# Antibody replacements at the surface of a DUF2521 protein

The target is a DUF2521 family protein from Bacillaceae, or possibly one domain of it. The site is mostly helical, with adjoining loops, and mixes acidic and aromatic side chains. The binder is an antibody Fv. All structures and binding effects here are computed predictions, not experimental measurements.

Target sequence: MGIVISLEPHRIQKEWKEEKRLLQDLDVREVKATAEKVFTPVFHRFEFPYSFLEEACMDLALEAFLSGGKFSRYVENRALPFTFQLQAGAAAGGIAEELYEFMQCWVEDDPGCYYKEMKEAVDSFIMYWWKRGLETGVRKQSTDFRKR

Starting binder: VH: QVQLQQSDAELVKPGASVKISCKASGYNFTDLNMHWAKQKPEQGLEWIGYIDPETGRTKYNEKFKGKATLTADKSSSTAYMQLNSLTSEDSAVYFCKRGGLRHWGQGTTLTVSS VL: DIQMTQSPASLSVSVGETVTITCRASENVRYNLAWYQQKQGKSPQLLVYAVSKLKDGVPSRFSGSGSGTQYSLKINSLQSEDFGSYYCQHFLRLPYTFGGGTRLEIK

Modelled complex:
Amino acid sequence: MGIVISLEPHRIQKEWKEEKRLLQDLDVREVKATAEKVFTPVFHRFEFPYSFLEEACMDLALEAFLSGGKFSRYVENRALPFTFQLQAGAAAGGIAEELYEFMQCWVEDDPGCYYKEMKEAVDSFIMYWWKRGLETGVRKQSTDFRKR
Amino acid sequence: QVQLQQSDAELVKPGASVKISCKASGYNFTDLNMHWAKQKPEQGLEWIGYIDPETGRTKYNEKFKGKATLTADKSSSTAYMQLNSLTSEDSAVYFCKRGGLRHWGQGTTLTVSS
Amino acid sequence: DIQMTQSPASLSVSVGETVTITCRASENVRYNLAWYQQKQGKSPQLLVYAVSKLKDGVPSRFSGSGSGTQYSLKINSLQSEDFGSYYCQHFLRLPYTFGGGTRLEIK
């Protein structure tokens, strides 16, 4: 792990506290294992102990998890309303695009036959962690509601 | 052997538009995004934006919204950048660059002269 | 926008010297940093990506390093073919800005 997540410490103390609560349920070992499982078949040179690919995957999974968790406040009857589904798709898609752009560099070191598989792997990996964040946020929201 | 062949240098008058092409070969054109960059003489590089040739989706540096329009033609494996309302500030070398950072076109010099 | 500040802007050095070029980002860009070399009249060419990973075929006298907001490209035992301009670029989030460049000239 060694990459510091860029947060806005000056924004809103409330948002920082919410992110901290969400992160309590995130197991970085699981994120690392998931990344290895998803991406090892795609890249010949993917080696987690020495690879910035692993760090990129970890960081963007974390970002996806937090992004999904932030959308939990809009969940009604266990689903996002349609108007927030578009925003959610854009948020998750942006994170996936960042990882996709980064990984294109690594595809050039490993000739060409994996582009489609790479894009599919990136999309599924980011969506998985985004959904995990959403689910975690909903659970914590339900707990907070009961205490009121 | 990936090649990105850009169109020839252009000399144009202020207020005109120009369309610079970037023909790709040696890979499947729709697999990777196509980026564009600007380099003014004796100045650094500026990232303009990219296009996903499969979907036509674009992203732009805010500085270039309204100035640059990126398109792609799958049938000819060619990406295009149109520059509008040209001024002397648009005089530069423009590069296309395939996703993955390694492959650049040879550059197209644009001179806007009054 | 993430600003990339590159130094020095130019440098006169002799063959055989060791050179360090630095790039400071306005925020932590993590692993999302590349270095390019540009010979006069040519397009930029990738040297280093992911901060420290050399592109295949780049001589081992080049090395990249850094973390947080500070990144460096080091050239050991400079060769005559190493003169030209060098740029960093980040890929953390749009727009993918470049550093201002460093021109290496023969002393």

H: and L: mark the binder's heavy and light chains; unprefixed residues belong to the target. Numbering is sequential along each chain, not by an antibody scheme. Each mutant is made from the running best and compared with it.

## H:Asp31Trp

Is the effect of H:Asp31Trp on predicted affinity positive, negative or null?

Result: Strongly negative. In CDR-H1, H:Asp31 lies against Tyr115 and hydrogen-bonds through its backbone to Tyr100. With tryptophan, no reliable pose emerges, perhaps because the bulky ring cannot fit. The starting design remains the running best.

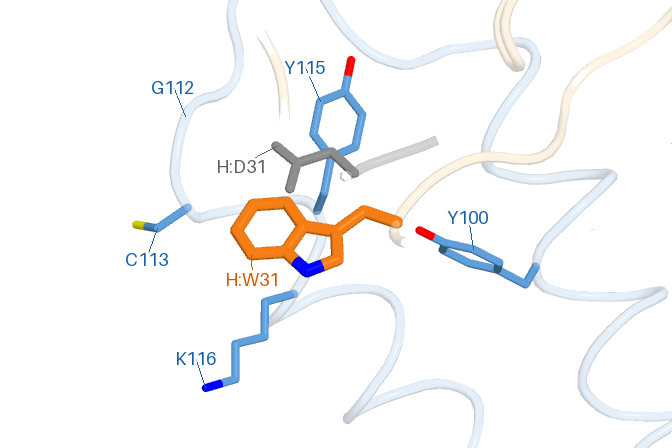
H:Asp31Trp near Tyr100 and Tyr115, with the old side chain gray, the new one orange and target residues blue. Only one of the repeated predictions is pictured each time, with dashes for its possible hydrogen bonds; the text counts only contacts that most of the models share.

## H:Arg57Asp

Is modelled binding gained or reduced with H:Arg57Asp?

Result: Greatly reduced. The CDR-H2 arginine forms a salt bridge with Glu97, whereas the mutant cannot be placed with confidence. Aspartate probably turns that attraction into repulsion. Arginine stays.

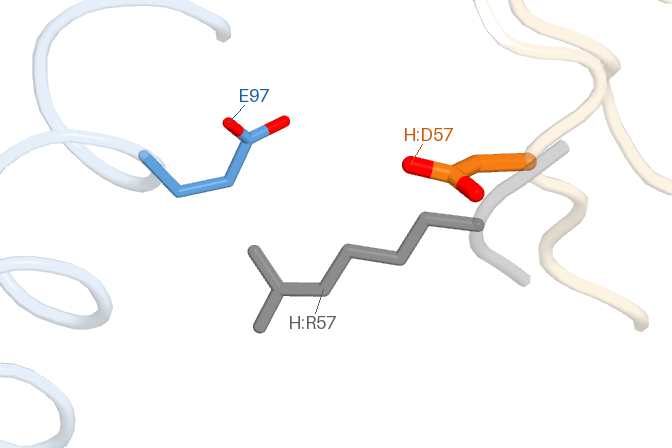
H:Arg57Asp beside Glu97.

## H:Leu101Ala

Does H:Leu101Ala damage predicted binding?

Result: It doesn't; binding is about stable. Shortening this CDR-H3 side chain removes its contact with Cys105, which therefore seems dispensable. Meanwhile, Asp109 switches its salt bridge from H:Arg102 to H:Arg98. With no gain, leucine is kept.

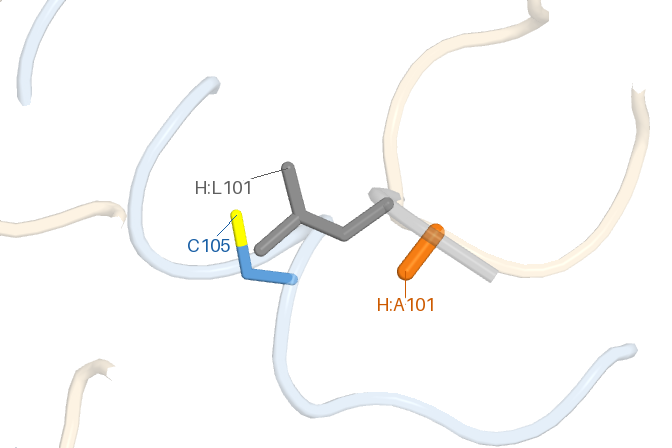
H:Leu101Ala beside Cys105.

## L:Leu92Ile + L:Arg93Tyr

Is the computed effect of L:Leu92Ile + L:Arg93Tyr positive, negative or null?

Result: Positive. Neither original CDR-L3 residue contacts the target consistently. The isoleucine grazes Phe102, the tyrosine makes no lasting contact, and nearby L:Tyr96 gains a hydrogen bond to Glu101. The benefit may be indirect, through a better-seated loop, and cannot be assigned to either replacement. Both enter the running best.

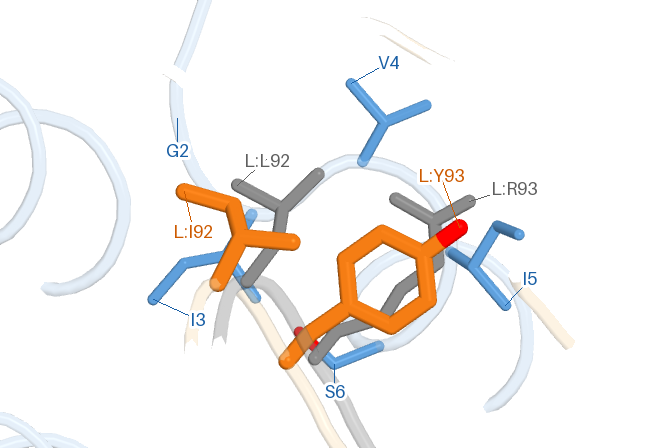
L:Leu92Ile + L:Arg93Tyr near Gly2 through Ser6, with the old binder laid onto the new pose.

## H:Gly99Asp + L:Glu27Pro + L:Tyr93Glu

Is predicted binding gained or reduced with H:Gly99Asp + L:Glu27Pro + L:Tyr93Glu?

Result: Sharply reduced. Beforehand, H:Gly99 in CDR-H3 brushes Gln104, while L:Glu27 in CDR-L1 and L:Tyr93 have no regular partner. The mutant has no dependable pose. Aspartate near Glu101 could be repelled, and proline could distort its loop, but the causes cannot be separated. All are discarded.

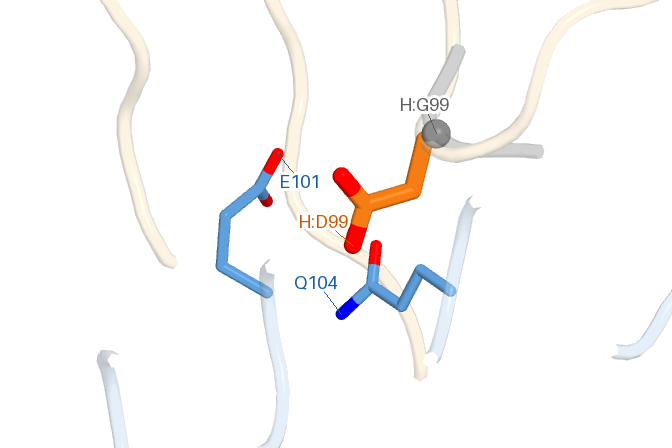
H:Gly99Asp near Glu101 and Gln104, with the mutant laid onto the earlier pose.

## H:Arg102Gln

Does H:Arg102Gln harm modelled binding?

Result: It doesn't; binding improves. In the running best, this CDR-H3 arginine rests against Asp109 and forms a salt bridge with it. Glutamine keeps the contact without the charge. The contacts don't explain the gain, though a shorter polar side chain may be easier to accommodate. Glutamine is carried forward.

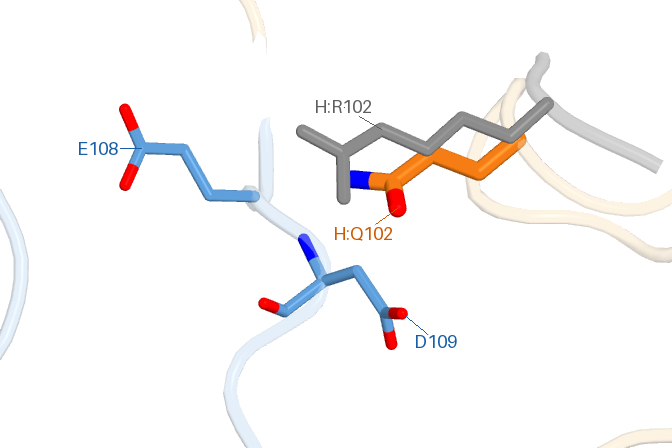
H:Arg102Gln beside Glu108 and Asp109.

## H:Leu32Phe + L:Asn32Ala

Is the effect of H:Leu32Phe + L:Asn32Ala on expected affinity positive, negative or null?

Result: Negative. In CDR-H1, phenylalanine meets Gln104 and Tyr115 as leucine does. In CDR-L1, asparagine contacts Phe102 and Trp106 and hydrogen-bonds to the latter, but alanine only skims Trp106. The pose moves, and H:Gln102 leaves Asp109. Lost aromatic contact or added heavy-chain bulk could be responsible. Neither replacement is kept.

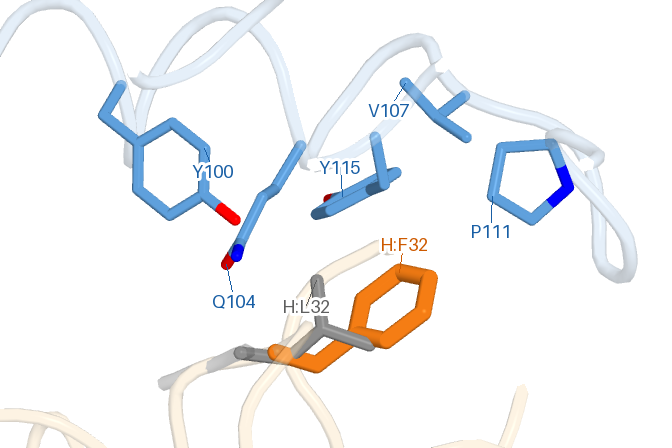
H:Leu32Phe near Tyr100, Gln104 and Tyr115.

## H:Asp52Lys + L:Asn32Met

Is computed binding gained or reduced with H:Asp52Lys + L:Asn32Met?

Result: Heavily reduced. H:Asp52 in CDR-H2 pairs with Lys119, despite lying close to the like-charged Glu97. The mutant yields no trustworthy pose. Lysine might suit Glu97 but would likely repel Lys119, while methionine lacks asparagine's polar group and may crowd Phe102 and Trp106. The pair is rejected.

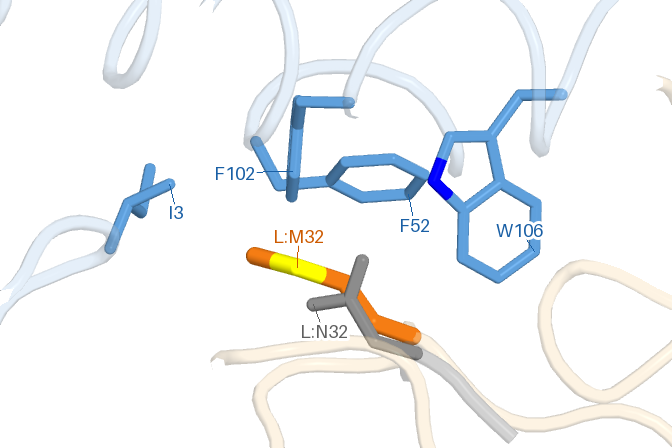
L:Asn32Met near Phe52, Phe102 and Trp106.

## H:Arg57Tyr + L:Tyr31Arg + L:Asn32Thr

Does H:Arg57Tyr + L:Tyr31Arg + L:Asn32Thr damage predicted binding?

Result: It doesn't; binding improves. H:Tyr57 gives up the salt bridge and lies against Gly94 and Glu97, while H:Thr55 gains a hydrogen bond to Glu97. In CDR-L1, L:Arg31 touches Phe52 more lightly than tyrosine does. L:Thr32 loses the hydrogen bond to Trp106 but nestles against Phe52, Phe102 and Trp106 together.

A compact, partly nonpolar side chain plausibly suits this aromatic cluster, although this mutant isolates no single replacement. All three join the running best.

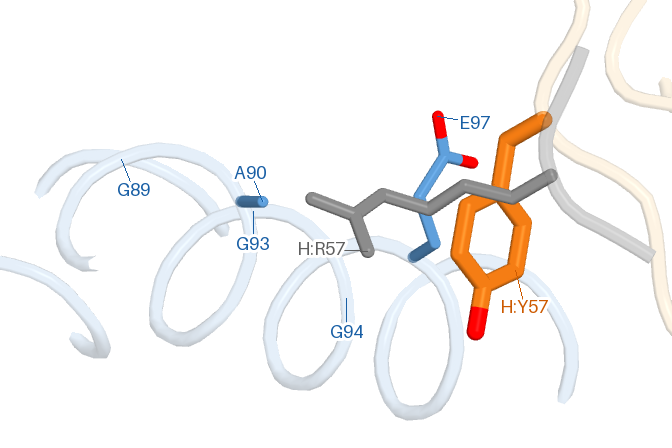
H:Arg57Tyr near Gly93, Gly94 and Glu97.

## H:Leu32Tyr + H:Gly99Ser + L:Thr32Asn

Is the modelled effect of H:Leu32Tyr + H:Gly99Ser + L:Thr32Asn positive, negative or null?

Result: Strongly negative. Serine adds hydrogen bonds to Glu101 and Gln104, but tyrosine loosens the contact with Gln104 and Tyr115, and asparagine retains only Phe52 from the aromatic cluster. Other contacts vanish too, including the hydrogen bond from L:Tyr96 to Glu101. The new bonds apparently cannot offset the poorer fit, and the mutant is dropped.

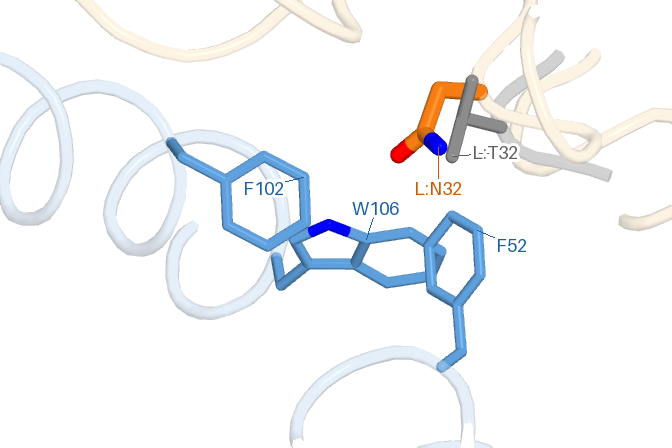
L:Thr32Asn near Phe52, Phe102 and Trp106.

## H:Gly100Trp

Is predicted binding gained or reduced with H:Gly100Trp?

Result: Greatly reduced. This CDR-H3 glycine just reaches Gln104 and Cys105, and with tryptophan the complex cannot be modelled confidently. The loop probably runs too close to the helix to admit a large ring. Glycine stays.

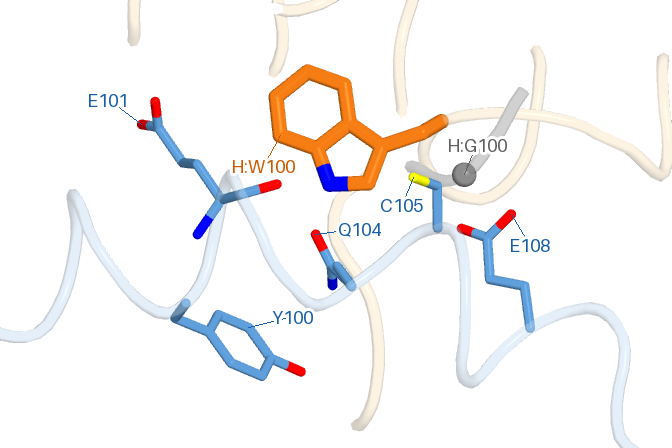
H:Gly100Trp near Glu101, Gln104 and Cys105.

## L:Leu33Val + L:Lys53Phe + L:Tyr96Leu

Does L:Leu33Val + L:Lys53Phe + L:Tyr96Leu hurt computed binding?

Result: It does; binding suffers severely. Valine in CDR-L1 keeps a faint contact with Trp106, and phenylalanine in CDR-L2 still rests on Tyr50. In CDR-L3, however, leucine lacks tyrosine's hydroxyl, losing the hydrogen bond and most of the contact with Glu101. That is the likeliest cause, though it is not tested alone. None is retained.

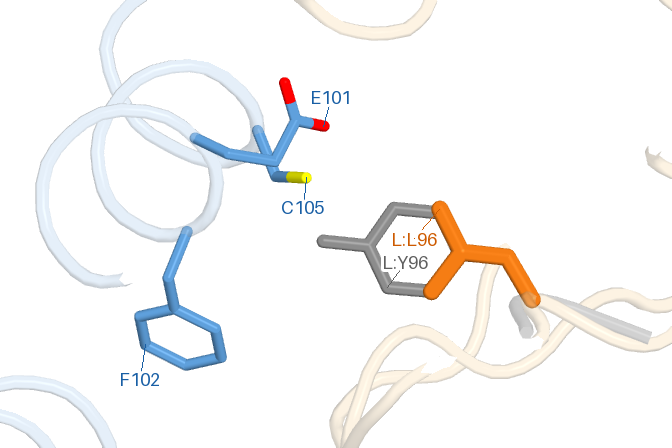
L:Tyr96Leu near Glu101, Phe102 and Cys105.

## H:Tyr57Arg + L:Lys53Tyr

Is the effect of H:Tyr57Arg + L:Lys53Tyr on predicted affinity positive, negative or null?

Result: Essentially null. Arginine restores the Glu97 salt bridge but leaves Gly94, and L:Tyr53 meets Tyr50 as lysine does. Glu97 exchanges its hydrogen bond with H:Thr55 for one with H:Tyr50 and loses contact with H:Asp52, while H:Gly100 gains a backbone hydrogen bond to Gln104. These trades seem to balance, and the running best stands.

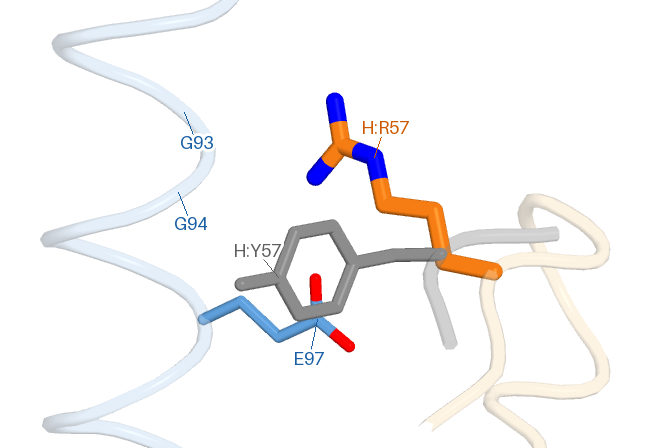
H:Tyr57Arg near Gly93, Gly94 and Glu97.

## H:Tyr57Ser + L:Thr32Glu + L:Lys53Arg

Is expected binding gained or reduced with H:Tyr57Ser + L:Thr32Glu + L:Lys53Arg?

Result: Sharply reduced. The original residues contact Gly94 and Glu97, the aromatic cluster, and Tyr50, respectively; the mutant gives no credible pose. Serine may be too short to cover the helix, and glutamate would push a charge among nonpolar rings, whereas arginine resembles the lysine it replaces. The set is discarded.

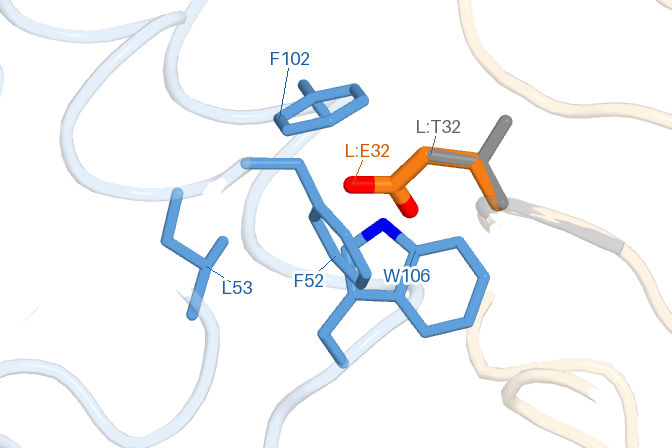
L:Thr32Glu near Phe52, Phe102 and Trp106, with the mutant laid onto the earlier pose.

## L:Ser52Asn

Does L:Ser52Asn damage modelled binding?

Result: It doesn't; binding is roughly stable. Neither residue at this CDR-L2 position engages the target consistently, which probably explains the tolerance. Serine remains.

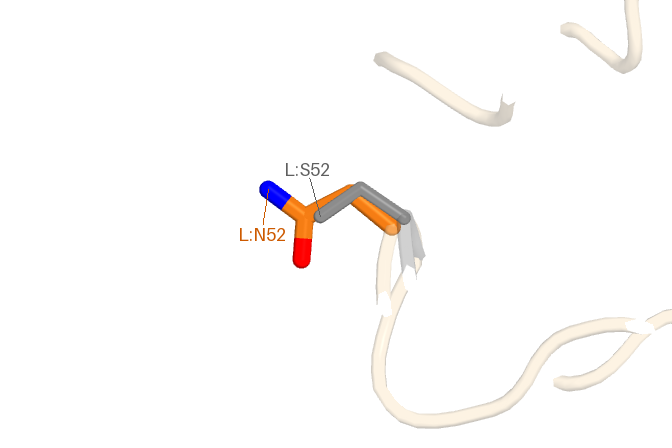
L:Ser52Asn, with no target residue close enough to be drawn.

## L:Lys55Arg + L:Tyr93Phe

Is the predicted effect of L:Lys55Arg + L:Tyr93Phe positive, negative or null?

Result: About null. These conservative replacements, in CDR-L2 and CDR-L3, make no lasting target contact before or after. Elsewhere, Asp109 gains a salt bridge with H:Arg98 and a hydrogen bond with H:His103, and H:Gly100 bonds to the Gln104 backbone, all without evident benefit. Neither is adopted.

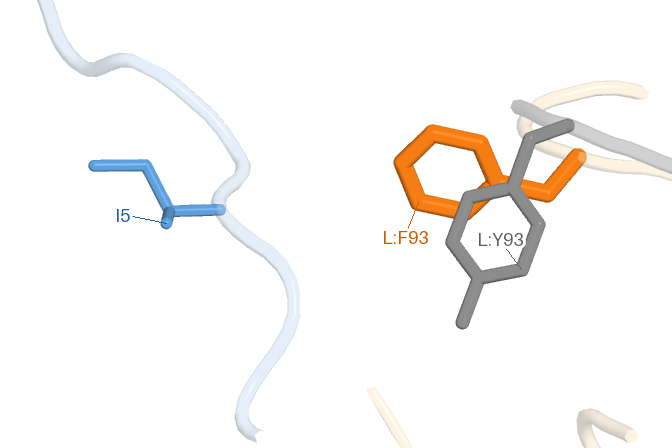
L:Tyr93Phe near Ile5.

## L:Lys53Arg

Is computed binding gained or reduced with L:Lys53Arg?

Result: Neither; it is about unchanged. Arginine keeps the contact with Tyr50 and adds a hydrogen bond that seems to contribute little. This suggests the preceding large loss involving L:Lys53Arg comes from H:Tyr57Ser, L:Thr32Glu or both. Lysine stays.

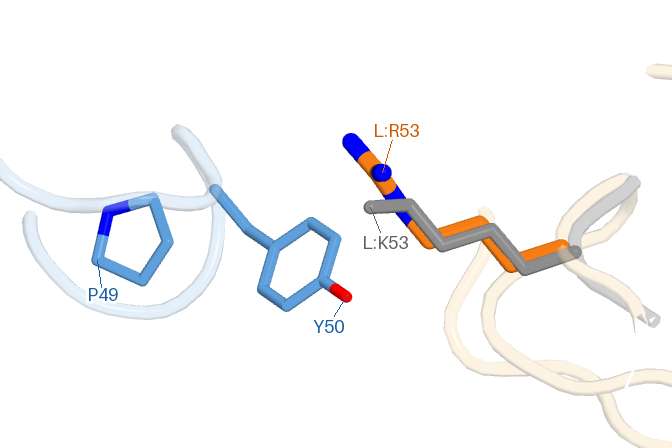
L:Lys53Arg near Pro49 and Tyr50.

## The overall best design

The best design carries H:Arg57Tyr + H:Arg102Gln + L:Tyr31Arg + L:Asn32Thr + L:Leu92Ile + L:Arg93Tyr. Its interface is modelled confidently, and it is predicted to bind far better than the start.

Final binder: VH: QVQLQQSDAELVKPGASVKISCKASGYNFTDLNMHWAKQKPEQGLEWIGYIDPETGYTKYNEKFKGKATLTADKSSSTAYMQLNSLTSEDSAVYFCKRGGLQHWGQGTTLTVSS VL: DIQMTQSPASLSVSVGETVTITCRASENVRRTLAWYQQKQGKSPQLLVYAVSKLKDGVPSRFSGSGSGTQYSLKINSLQSEDFGSYYCQHFIYLPYTFGGGTRLEIK

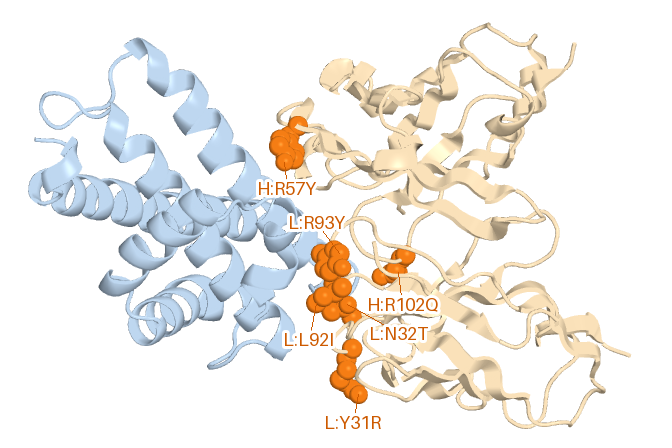
The final complex, with the target pale blue, the binder pale orange and side chains that differ from the start as orange spheres.

## What this target wants from a binder

The predictions favor hydrogen-bond donors around Glu101, supplied by H:Asn33, H:His35 and L:Tyr96. They also favor compact L:Thr32 against Phe52, Phe102 and Trp106, with L:Phe91 and L:Ala50 also covering Trp106. At the edges, H:Asp52 and H:Glu54 pair with Lys119, H:Lys59 with Glu98, and L:Arg30 with Glu55.

Acidic target residues do not always call for a positive partner: tyrosine or arginine at H:57 suits Glu97, and glutamine outperforms arginine at H:102 beside Asp109. H:101, L:52 and L:53 appear more forgiving.

The clearest things to avoid in these models are tryptophan at H:31 or H:100 and aspartate at H:57. Combined replacements argue more tentatively for keeping leucine at H:32, glycine at H:99, aspartate at H:52 and tyrosine at L:96, and against alanine, methionine or glutamate at L:32. Overall, the predictions favor a close fit over simply adding polar bonds.